Scientist: The target is a bacterial YlxR domain-containing protein, and the site is a largely helical surface near its C-terminus, with a short strand alongside. The binder is an antibody Fv, numbered sequentially along each chain.

Target: MGRKGIPGQRHIPQRTCAGCGAKRPKREMVRIVRLANGEVAVDTTGKRPGRGTYLCPVLSCWETALKRGRLDHALRGPLSSQDRDALRAYALAHLSPRPEAKEA

Starting design: VH: QVQLVQSGAEVKKPGASVKVSCKAFGYTFTPSLIHWVRQAPGQGLEWVGWIAPGYGYARYAQKFQGRVTMTRDTSISTAYMELSRLRSDDTAVYYCARLSFRGLYITLEYWGQGTMVTVSS VL: DIQMTQSPSSVSASVGDRVTIACQASQSISNRLNWYQQRPGKAPQLLIYKASTLQSGVPSRFSGSGSGTDFTLTINSLQPEDFATYYCQQSYNLPWTFGGGTKLEIK

Folding the sequences together gives this model.
Amino acid sequence: MGRKGIPGQRHIPQRTCAGCGAKRPKREMVRIVRLANGEVAVDTTGKRPGRGTYLCPVLSCWETALKRGRLDHALRGPLSSQDRDALRAYALAHLSPRPEAKEA
Amino acid sequence: QVQLVQSGAEVKKPGASVKVSCKAFGYTFTPSLIHWVRQAPGQGLEWVGWIAPGYGYARYAQKFQGRVTMTRDTSISTAYMELSRLRSDDTAVYYCARLSFRGLYITLEYWGQGTMVTVSS
Amino acid sequence: DIQMTQSPSSVSASVGDRVTIACQASQSISNRLNWYQQRPGKAPQLLIYKASTLQSGVPSRFSGSGSGTDFTLTINSLQPEDFATYYCQQSYNLPWTFGGGTKLEIK
């Protein structure tokens, strides 16, 4: 079976997760950006100017990225403890979890 | 509109446990963290902890670690805080509050009406 | 833990007065400072977040300022409904901590 000259295929940009290293379509990922004023933000539009990186919408990827300076490196500067706490709270609030057993 | 409705006042003896409920209305329950804050009579506010209702994951202030348990029942949009081995200094109004974001800035915008827990011999 | 110190603990003022409440953090919290109003028998209500941003629906006579360790809540042209206790709160690190409160009494 031969595939001859596939006409213009829709281009789906890929990005690497700063947590797990997987490559996934950009639209399936959450962009984290360092703005010009130095503040860190979650960029829900994908268009905010600044140094950006991407995370899977999976809590473990965010926790991993917050460790060992990974997110600091990707965003070209240190994260404050407030940045880390806010990103963690955001992940816990907005990422879909698996159901868990009832034990605190 | 967003509303948090808490269970009624409780009177307990030292050594007992209390479980306070917080039922959420007017928003999608599971993605929003619920914080618990208490206020002893005539005193200021003290953060107790939070629960992420979707995950069932909770974090407690160190002062309460080992005595507090936060749970939820997502089928009825309700969060719970249980405090065990009660002491007289646990007498307080216990508030639930929903975390809100302004960008990445986090606030406690919506509060329940409070639940008075009185611990007396 | 970050300690939050409010002053004064209480203030008595007349309608129309300008009232200023101070809040000091034990370490820099950048602009991660909120102000709450609590009327007797009611839950706290968010007034100001991010040091100086008014919450939706809050009258413009309220304002906040400061950064780092020193913060101020100002009420211009005090109204009878402003009788309440005011709390600052840092949202920089967990555990979140509150100031001891400032009780505003209307003469």
């Amino acid at each position: 079976m031969g595939r001859k000259g596939i006409p213009g295929q829709r281009h789906i940009p890929q990005r690497t997760c700063a947590g797990c290293g997987a490559k996934r379509p950009k639209r399936e990922m959450v962009r984290i950006v360092r703005l010009a004023n130095g503040e860190v933000a979650v960029d829900t539009t994908g268009k905010r100017p600044g140094r950006g990186t991407y995370l899977c919408p999976v809590l473990s990827c965010w926790e991993t990225a917050l460790k060992r300076g990974r997110l600091d490196h990707a965003l070209r500067g240190p994260l404050s403890s407030q940045d880390r706490d806010a990103l963690r709270a955001y992940a816990l609030a907005h990422l879909s979890p698996r159901p868990e057993a009832k034990e605190a | 509109q967003v509303q948090l409705v808490q269970s009624g006042a409780e009177v307990k003896k030292p050594g007992a446990s209390v479980k306070v409920s917080c039922k959420a209305f007017g928003y999608t329950f599971t993605p929003s963290l619920i914080h618990w804050v208490r206020q002893a009579p005539g005193q200021g506010l003290e953060w107790v902890g939070w629960i992420a209702p979707g995950y069932g994951y909770a974090r407690y202030a160190q002062k309460f670690q080992g005595r507090v348990t936060m749970t939820r029942d997502t089928s009825i949009s309700t969060a719970y805080m249980e405090l065990s081995r009660l002491r007289s200094d646990d007498t307080a109004v216990y508030y639930c509050a929903r975390l809100s974001f302004r960008g990445l800035y986090i606030t406690l915008e919506y509060w329940g009406q409070g639940t008075m827990v009185t611990v007396s011999s | 833990d970050i300690q939050m110190t409010q002053s004064p603990s209480s203030v008595s003022a007349s309608v129309g007065d300008r009232v200023t409440i101070a809040c000091q953090a034990s370490q820099s919290i950048s602009n991660r400072l909120n102000w709450y109003q609590q009327r007797p028998g009611k839950a706290p209500q968010l007034l100001i977040y991010k040091a100086s941003t008014l919450q939706s629906g809050v009258p413009s006579r309220f304002s906040g300022s400061g950064s780092g360790t020193d913060f101020t809540l100002t009420i211009n042209s005090l109204q009878p409904e402003d009788f309440a206790t005011y709390y600052c709160q840092q949202s920089y690190n967990l555990p979140w901590t509150f100031g001891g409160g400032t009780k505003l009494e209307i003469k």

Colleague: Every structure and effect on binding here is computed, not measured. I call binder residues heavy or light, and unlabelled residues are the target's. At the start, heavy L104 nestles among V40, A41, V42, A86, L87 and Y90, heavy CDR2 gathers around L92, and the light chain meets S81 and Q82.

Scientist: The first round swaps in heavy A58T, at a CDR2 alanine with no steady target contact. Would that make a poorer binder?

Colleague: Yes, a poorer one is predicted. The variant's placement is too uncertain for contacts to explain why. The starting design remains the running best.

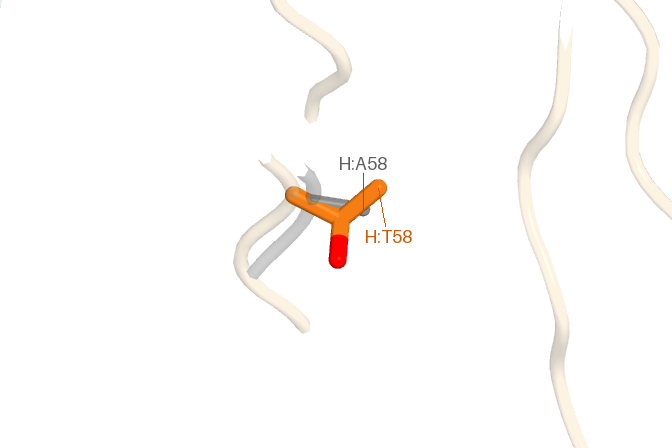
Heavy A58T overlaid on the earlier pose, old side chain gray and new orange, with no target residue (blue in other close-ups) near enough to draw. Each close-up shows one of several predicted models, with close polar atoms joined by dashes; the discussion ignores those that don't recur across predictions.

Scientist: Next come heavy Y57K and light N93S. The CDR2 tyrosine grazes L92, and the CDR3 asparagine hydrogen-bonds to S81. Would you expect the pair to loosen the hold?

Colleague: No, the predicted hold tightens greatly, and both carry forward. Heavy K57 rests against L59, light S93 only brushes S81 and D85, and heavy L104 gains a backbone hydrogen bond to Q82. Lysine's long hydrocarbon stem may suit the leucine, but neither swap can be credited alone.

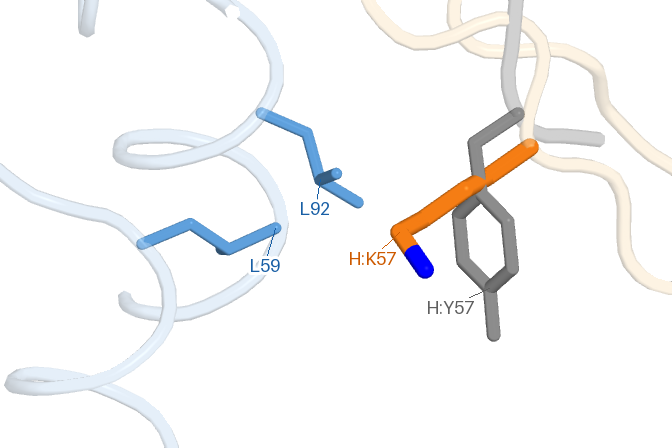
Heavy Y57K with target L59 and L92.

Scientist: Light L94, in CDR3, just reaches D85. Compared with the running best, does light L94F improve binding?

Colleague: Yes, predicted binding improves, and the swap is kept. The phenylalanine lies against D85, perhaps because its broad ring spans a gap that leucine leaves in this design.

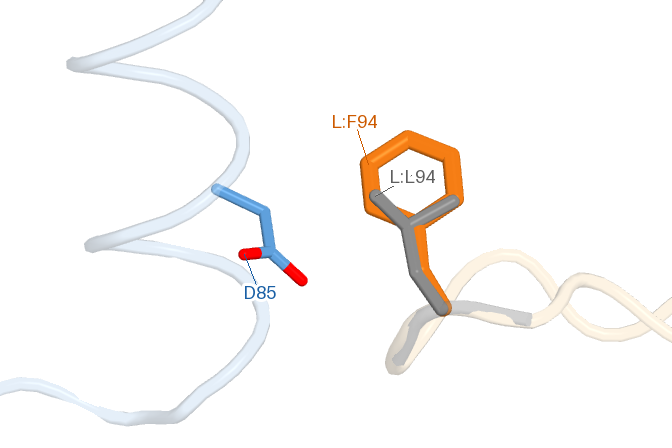
Light L94F with target D85.

Scientist: Nearby, light Y92 shares a backbone-to-backbone hydrogen bond with Q82. Is light Y92F likely to reinforce the interaction?

Colleague: No, it is predicted to stay much as it is, so tyrosine remains. The bond survives, as it needs no side-chain hydroxyl. Light R32 gains a salt bridge to D83, without evident net benefit.

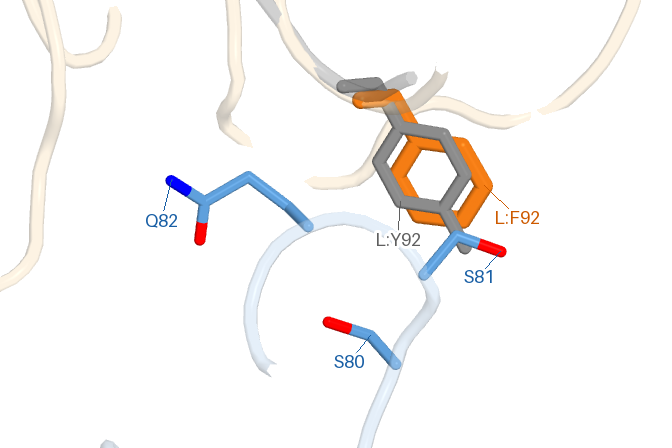
Light Y92F with target S80, S81 and Q82.

Scientist: Suppose heavy S32Y replaces the CDR1 serine that skims A93. Is this a poorer binder?

Colleague: Yes, a far poorer one by prediction, and it is dropped. The tyrosine finds no lasting contact. Heavy P31 settles against A93, but heavy L33 loses A93, heavy Y55 loses its packing against L95, and heavy L104 loses V42. The added bulk seems to disturb all three heavy loops.

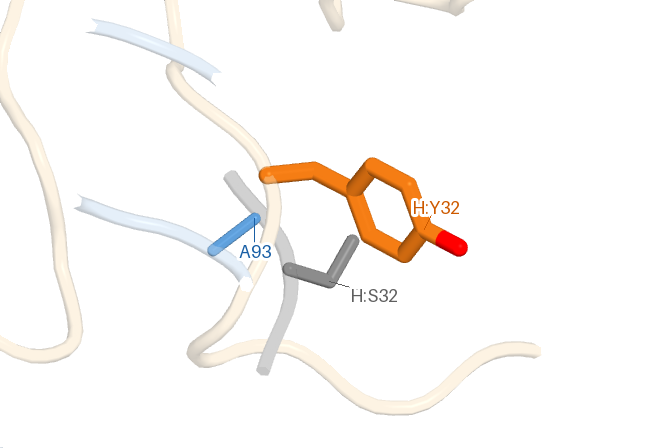
Heavy S32Y with target A93.

Scientist: In CDR2, heavy W50 leans on L92, while heavy Y55 touches L59, L92, L95 and P97 and hydrogen-bonds to the L95 backbone. Would heavy W50G with heavy Y55L loosen the hold?

Colleague: Yes, the modelled hold loosens sharply, so neither is kept. The binder sits differently, with heavy G50 making no stable contact and heavy L55 grazing H94. Removing both aromatic side chains probably dismantles the enclosure around L92, though their shares cannot be separated.

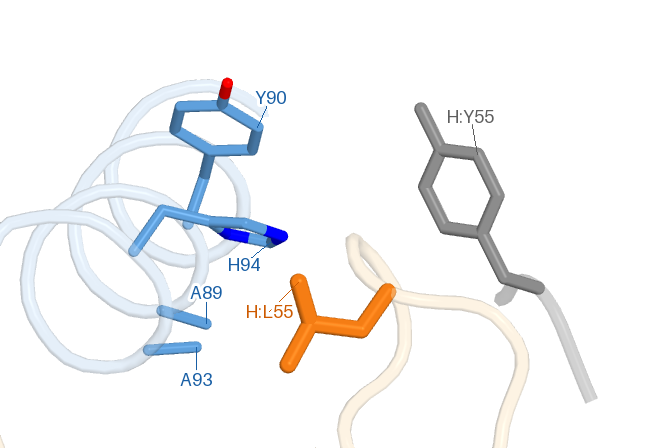
Heavy Y55L, with the old binder overlaid on the new pose, beside target A89, Y90, A93 and H94.

Scientist: Light R32, in CDR1, lies along Q82 and hydrogen-bonds to it. Does light R32T bind better than the running best?

Colleague: No, predicted binding is on a par, and arginine stays. Threonine still touches Q82 without the hydrogen bond, which suggests that bond adds little.

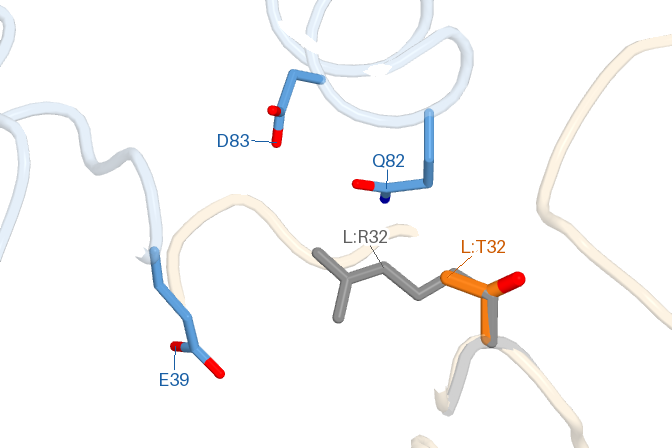
Light R32T with target E39, Q82 and D83.

Scientist: Heavy G54, in CDR2, lightly touches P97, and light F94 rests on D85. Are heavy G54W and light F94H together likely to reinforce the interaction?

Colleague: No, they are predicted to undermine it severely, and both are discarded. Yet the tryptophan covers L95, S96 and P97, and the histidine still meets D85, so contacts don't explain the loss. The loop may need glycine's flexibility, or histidine may be a poor substitute.

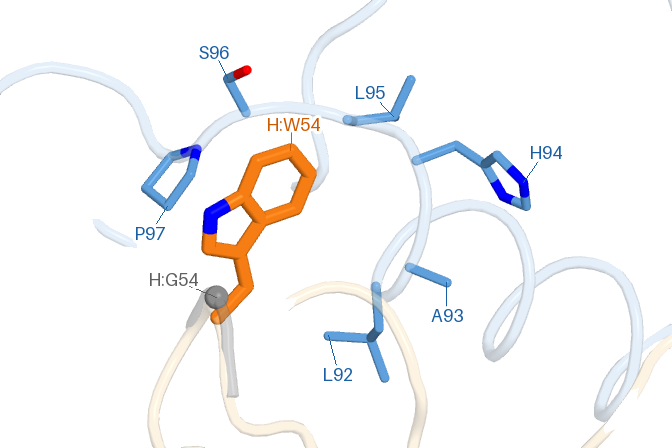
Heavy G54W with target residues L92 through P97.

Scientist: Suppose heavy P31K is present, replacing a CDR1 proline that brushes A93. Does the binder become poorer?

Colleague: No, it is predicted to be better, and this becomes the running best. Lysine also only brushes A93, so that contact offers no explanation. A freer backbone or the added charge might help.

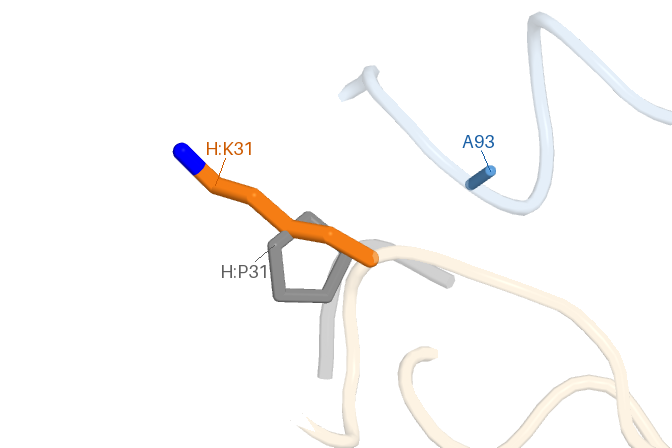
Heavy P31K with target A93.

Scientist: Heavy A52 in CDR2 sits against L92, and heavy I106 in CDR3 against A86. Would you expect heavy A52Y plus heavy I106M to loosen the hold?

Colleague: Yes, the computed hold is far looser, and the pair is set aside. The binder shifts, with the tyrosine on A89, Y90, A93 and H94 and the methionine on L92. Possibly tyrosine cannot fit where alanine does, though methionine may contribute too.

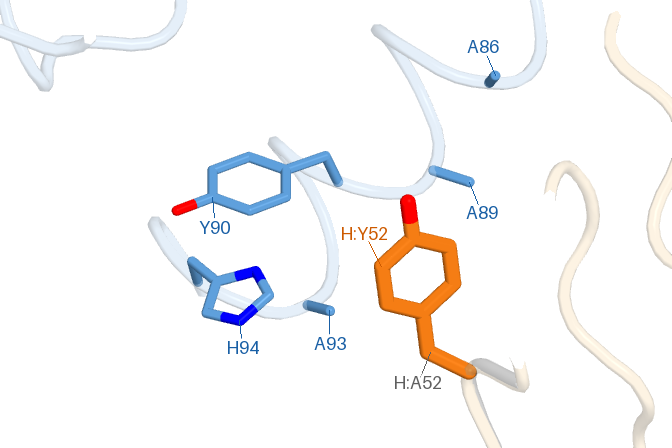
Heavy A52Y, with the old binder overlaid on the new pose, beside target A86, A89, Y90, A93 and H94.

Scientist: Light S93 skims S81 and D85, and light F94 lies against D85. Does combining light S93T and light F94L improve on the running best?

Colleague: No, predicted binding is comparable, and neither is adopted. Threonine hydrogen-bonds to S81, and leucine now makes full contact with D85. Phenylalanine's earlier advantage may therefore depend on its surroundings.

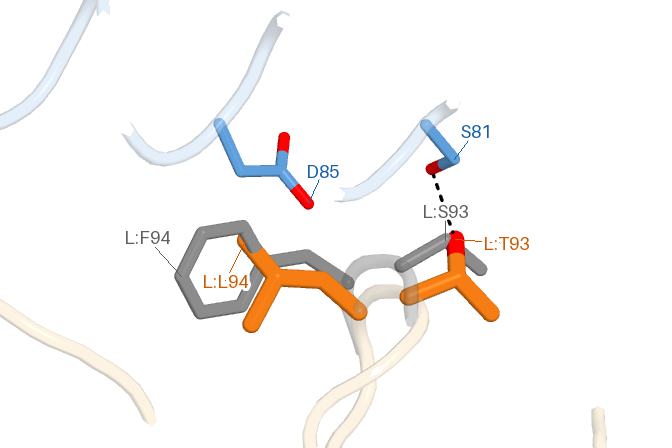
Light S93T and light F94L with target S81 and D85.

Scientist: Is light S93T alone, replacing that same loosely engaged serine, likely to reinforce the interaction?

Colleague: No, the prediction leaves it about as is, so serine stays. The hydrogen bond to S81 appears again, but it may merely replace bonds to water.

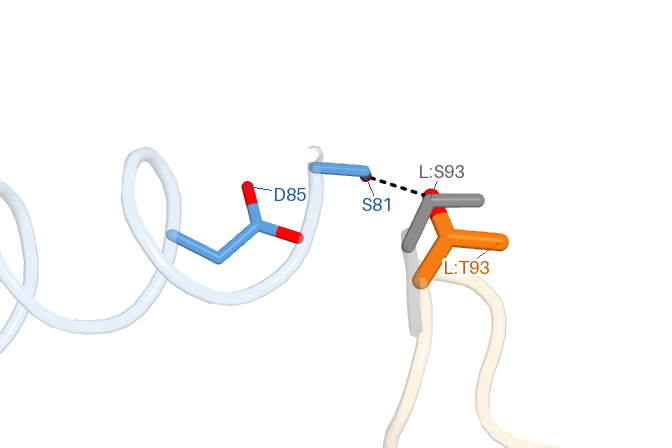
Light S93T with target S81 and D85.

Scientist: Suppose heavy Y55W replaces the tyrosine that spans L59, L92, L95 and P97 and bonds to the L95 backbone. Is the binder poorer?

Colleague: No, it is predicted to be about as good, and tyrosine is retained. Tryptophan preserves those contacts, adds S96, and also hydrogen-bonds to the L92 backbone. Either aromatic side chain, each with a hydrogen-bond donor, seems sufficient for this patch.

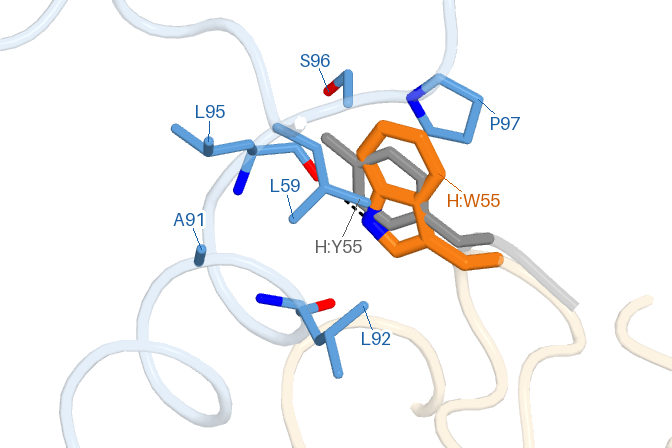
Heavy Y55W with target L59, A91, L92, L95, S96 and P97.

Scientist: In the CDR3 loops, heavy Y105 grazes Q82, and light S93 grazes S81 and D85. Would heavy Y105R with light S93R loosen the hold?

Colleague: Yes, the predicted hold loosens, and neither carries forward. Heavy R105 just reaches E39, and light R93 lies against S81. Neither forms a salt bridge despite nearby acidic residues, so the cost of shedding water may go unrepaid. Either swap could be responsible.

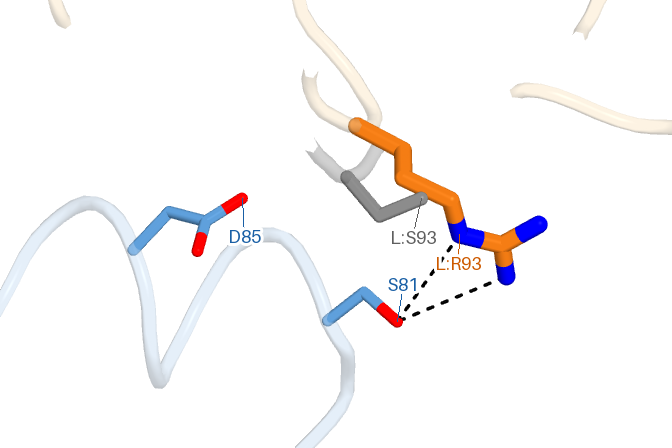
Light S93R with target S81 and D85.

Scientist: Light P95, in CDR3, has no consistent contact with the target. Is light P95R likely to reinforce the interaction?

Colleague: No, it is expected to undermine it, so proline stays. Arginine finds no steady partner either, which hints at an indirect effect. Proline may brace the loop that presents light Y92 and light F94.

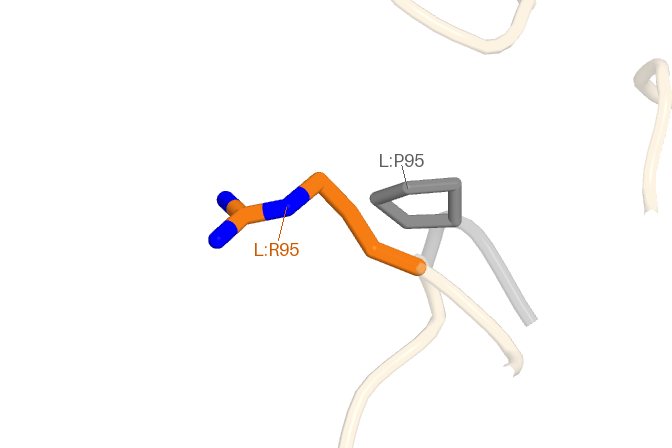
Light P95R, with no target residue near enough to draw.

Scientist: Suppose heavy I106Y replaces the isoleucine resting on A86. Would the binder be poorer?

Colleague: Yes, poorer in the prediction, and isoleucine stays. Tyrosine contacts A86 and A89 and hydrogen-bonds to the backbones of A86 and Y90. However, heavy L104 and light Y92 both lose their backbone hydrogen bonds to Q82, with light Y92 leaning on it instead. That loss probably outweighs the local gains.

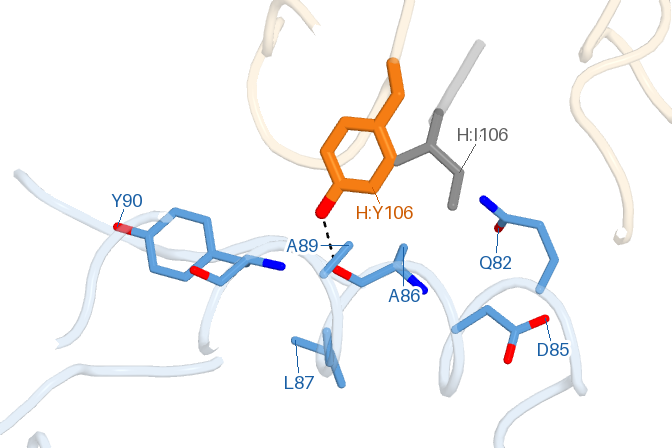
Heavy I106Y with target Q82, D85, A86, L87, A89 and Y90.

Scientist: Back to heavy Y55, with its ring across L59, L92, L95 and P97 and its bond to L95. Does heavy Y55V improve binding over the running best?

Colleague: No, predicted binding declines, and the swap is dropped. Valine keeps only P97, and heavy K57 loses L59. It appears too short to span the patch, and its side chain cannot hydrogen-bond as tyrosine and tryptophan do.

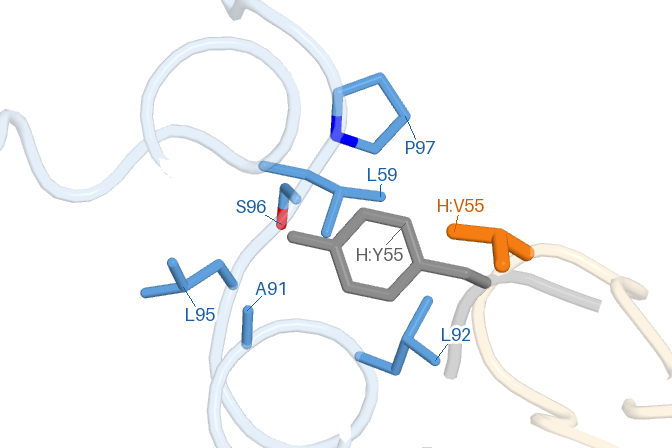
Heavy Y55V with target L59, A91, L92, L95, S96 and P97.

Scientist: Which design is best overall?

Colleague: The one carrying heavy P31K, heavy Y57K, light N93S and light L94F. It is predicted to bind far better than the start, and its interface is modelled with confidence.

Final design: VH: QVQLVQSGAEVKKPGASVKVSCKAFGYTFTKSLIHWVRQAPGQGLEWVGWIAPGYGKARYAQKFQGRVTMTRDTSISTAYMELSRLRSDDTAVYYCARLSFRGLYITLEYWGQGTMVTVSS VL: DIQMTQSPSSVSASVGDRVTIACQASQSISNRLNWYQQRPGKAPQLLIYKASTLQSGVPSRFSGSGSGTDFTLTINSLQPEDFATYYCQQSYSFPWTFGGGTKLEIK

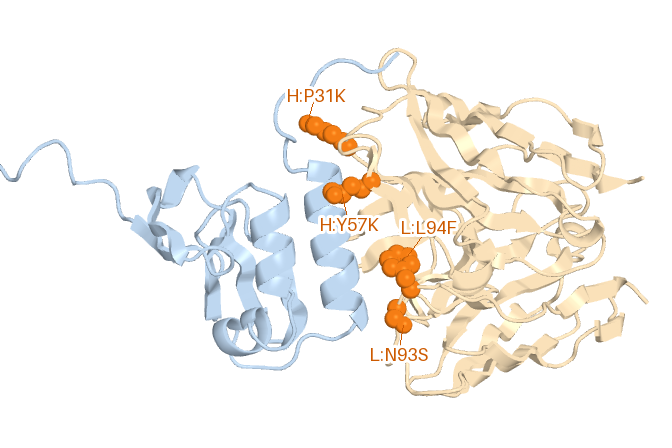
The whole final complex, target pale blue and binder pale orange, with side chains that differ from the start as orange spheres.

Scientist: So what does this target want from a binder?

Colleague: The predictions favor a hydrophobic centre with a polar rim. Heavy L104 lodges between the V40 to V42 strand and the helix bearing A86, L87 and Y90, while heavy F101 covers A89, Y90, A93 and H94. Neither is swapped, so their importance is inferred from contacts. Heavy L33, W50, A52 and Y55 surround L92. Heavy position 55 does best with a large aromatic hydrogen-bond donor, and heavy 106 prefers isoleucine to tyrosine. Lysine is favored at heavy 31 and, together with light S93, at heavy 57.

On the rim, the predictions favor preserving the backbone hydrogen bonds from heavy L104 and light Y92 to Q82, and placing phenylalanine at light 94 against D85, though leucine does as well alongside light T93. Salt bridges join light R32 to D83, light K50 to E39 and heavy framework R72 to E103, but their value is not established.

The predictions argue against tyrosine at heavy 32, threonine at heavy 58, valine at heavy 55 and arginine at light 95. Paired swaps also suggest caution about stripping the aromatics around L92, enlarging heavy A52 or G54, or adding arginines to the CDR3 loops. Extra contacts alone do not ensure better predicted binding, especially when they displace existing ones.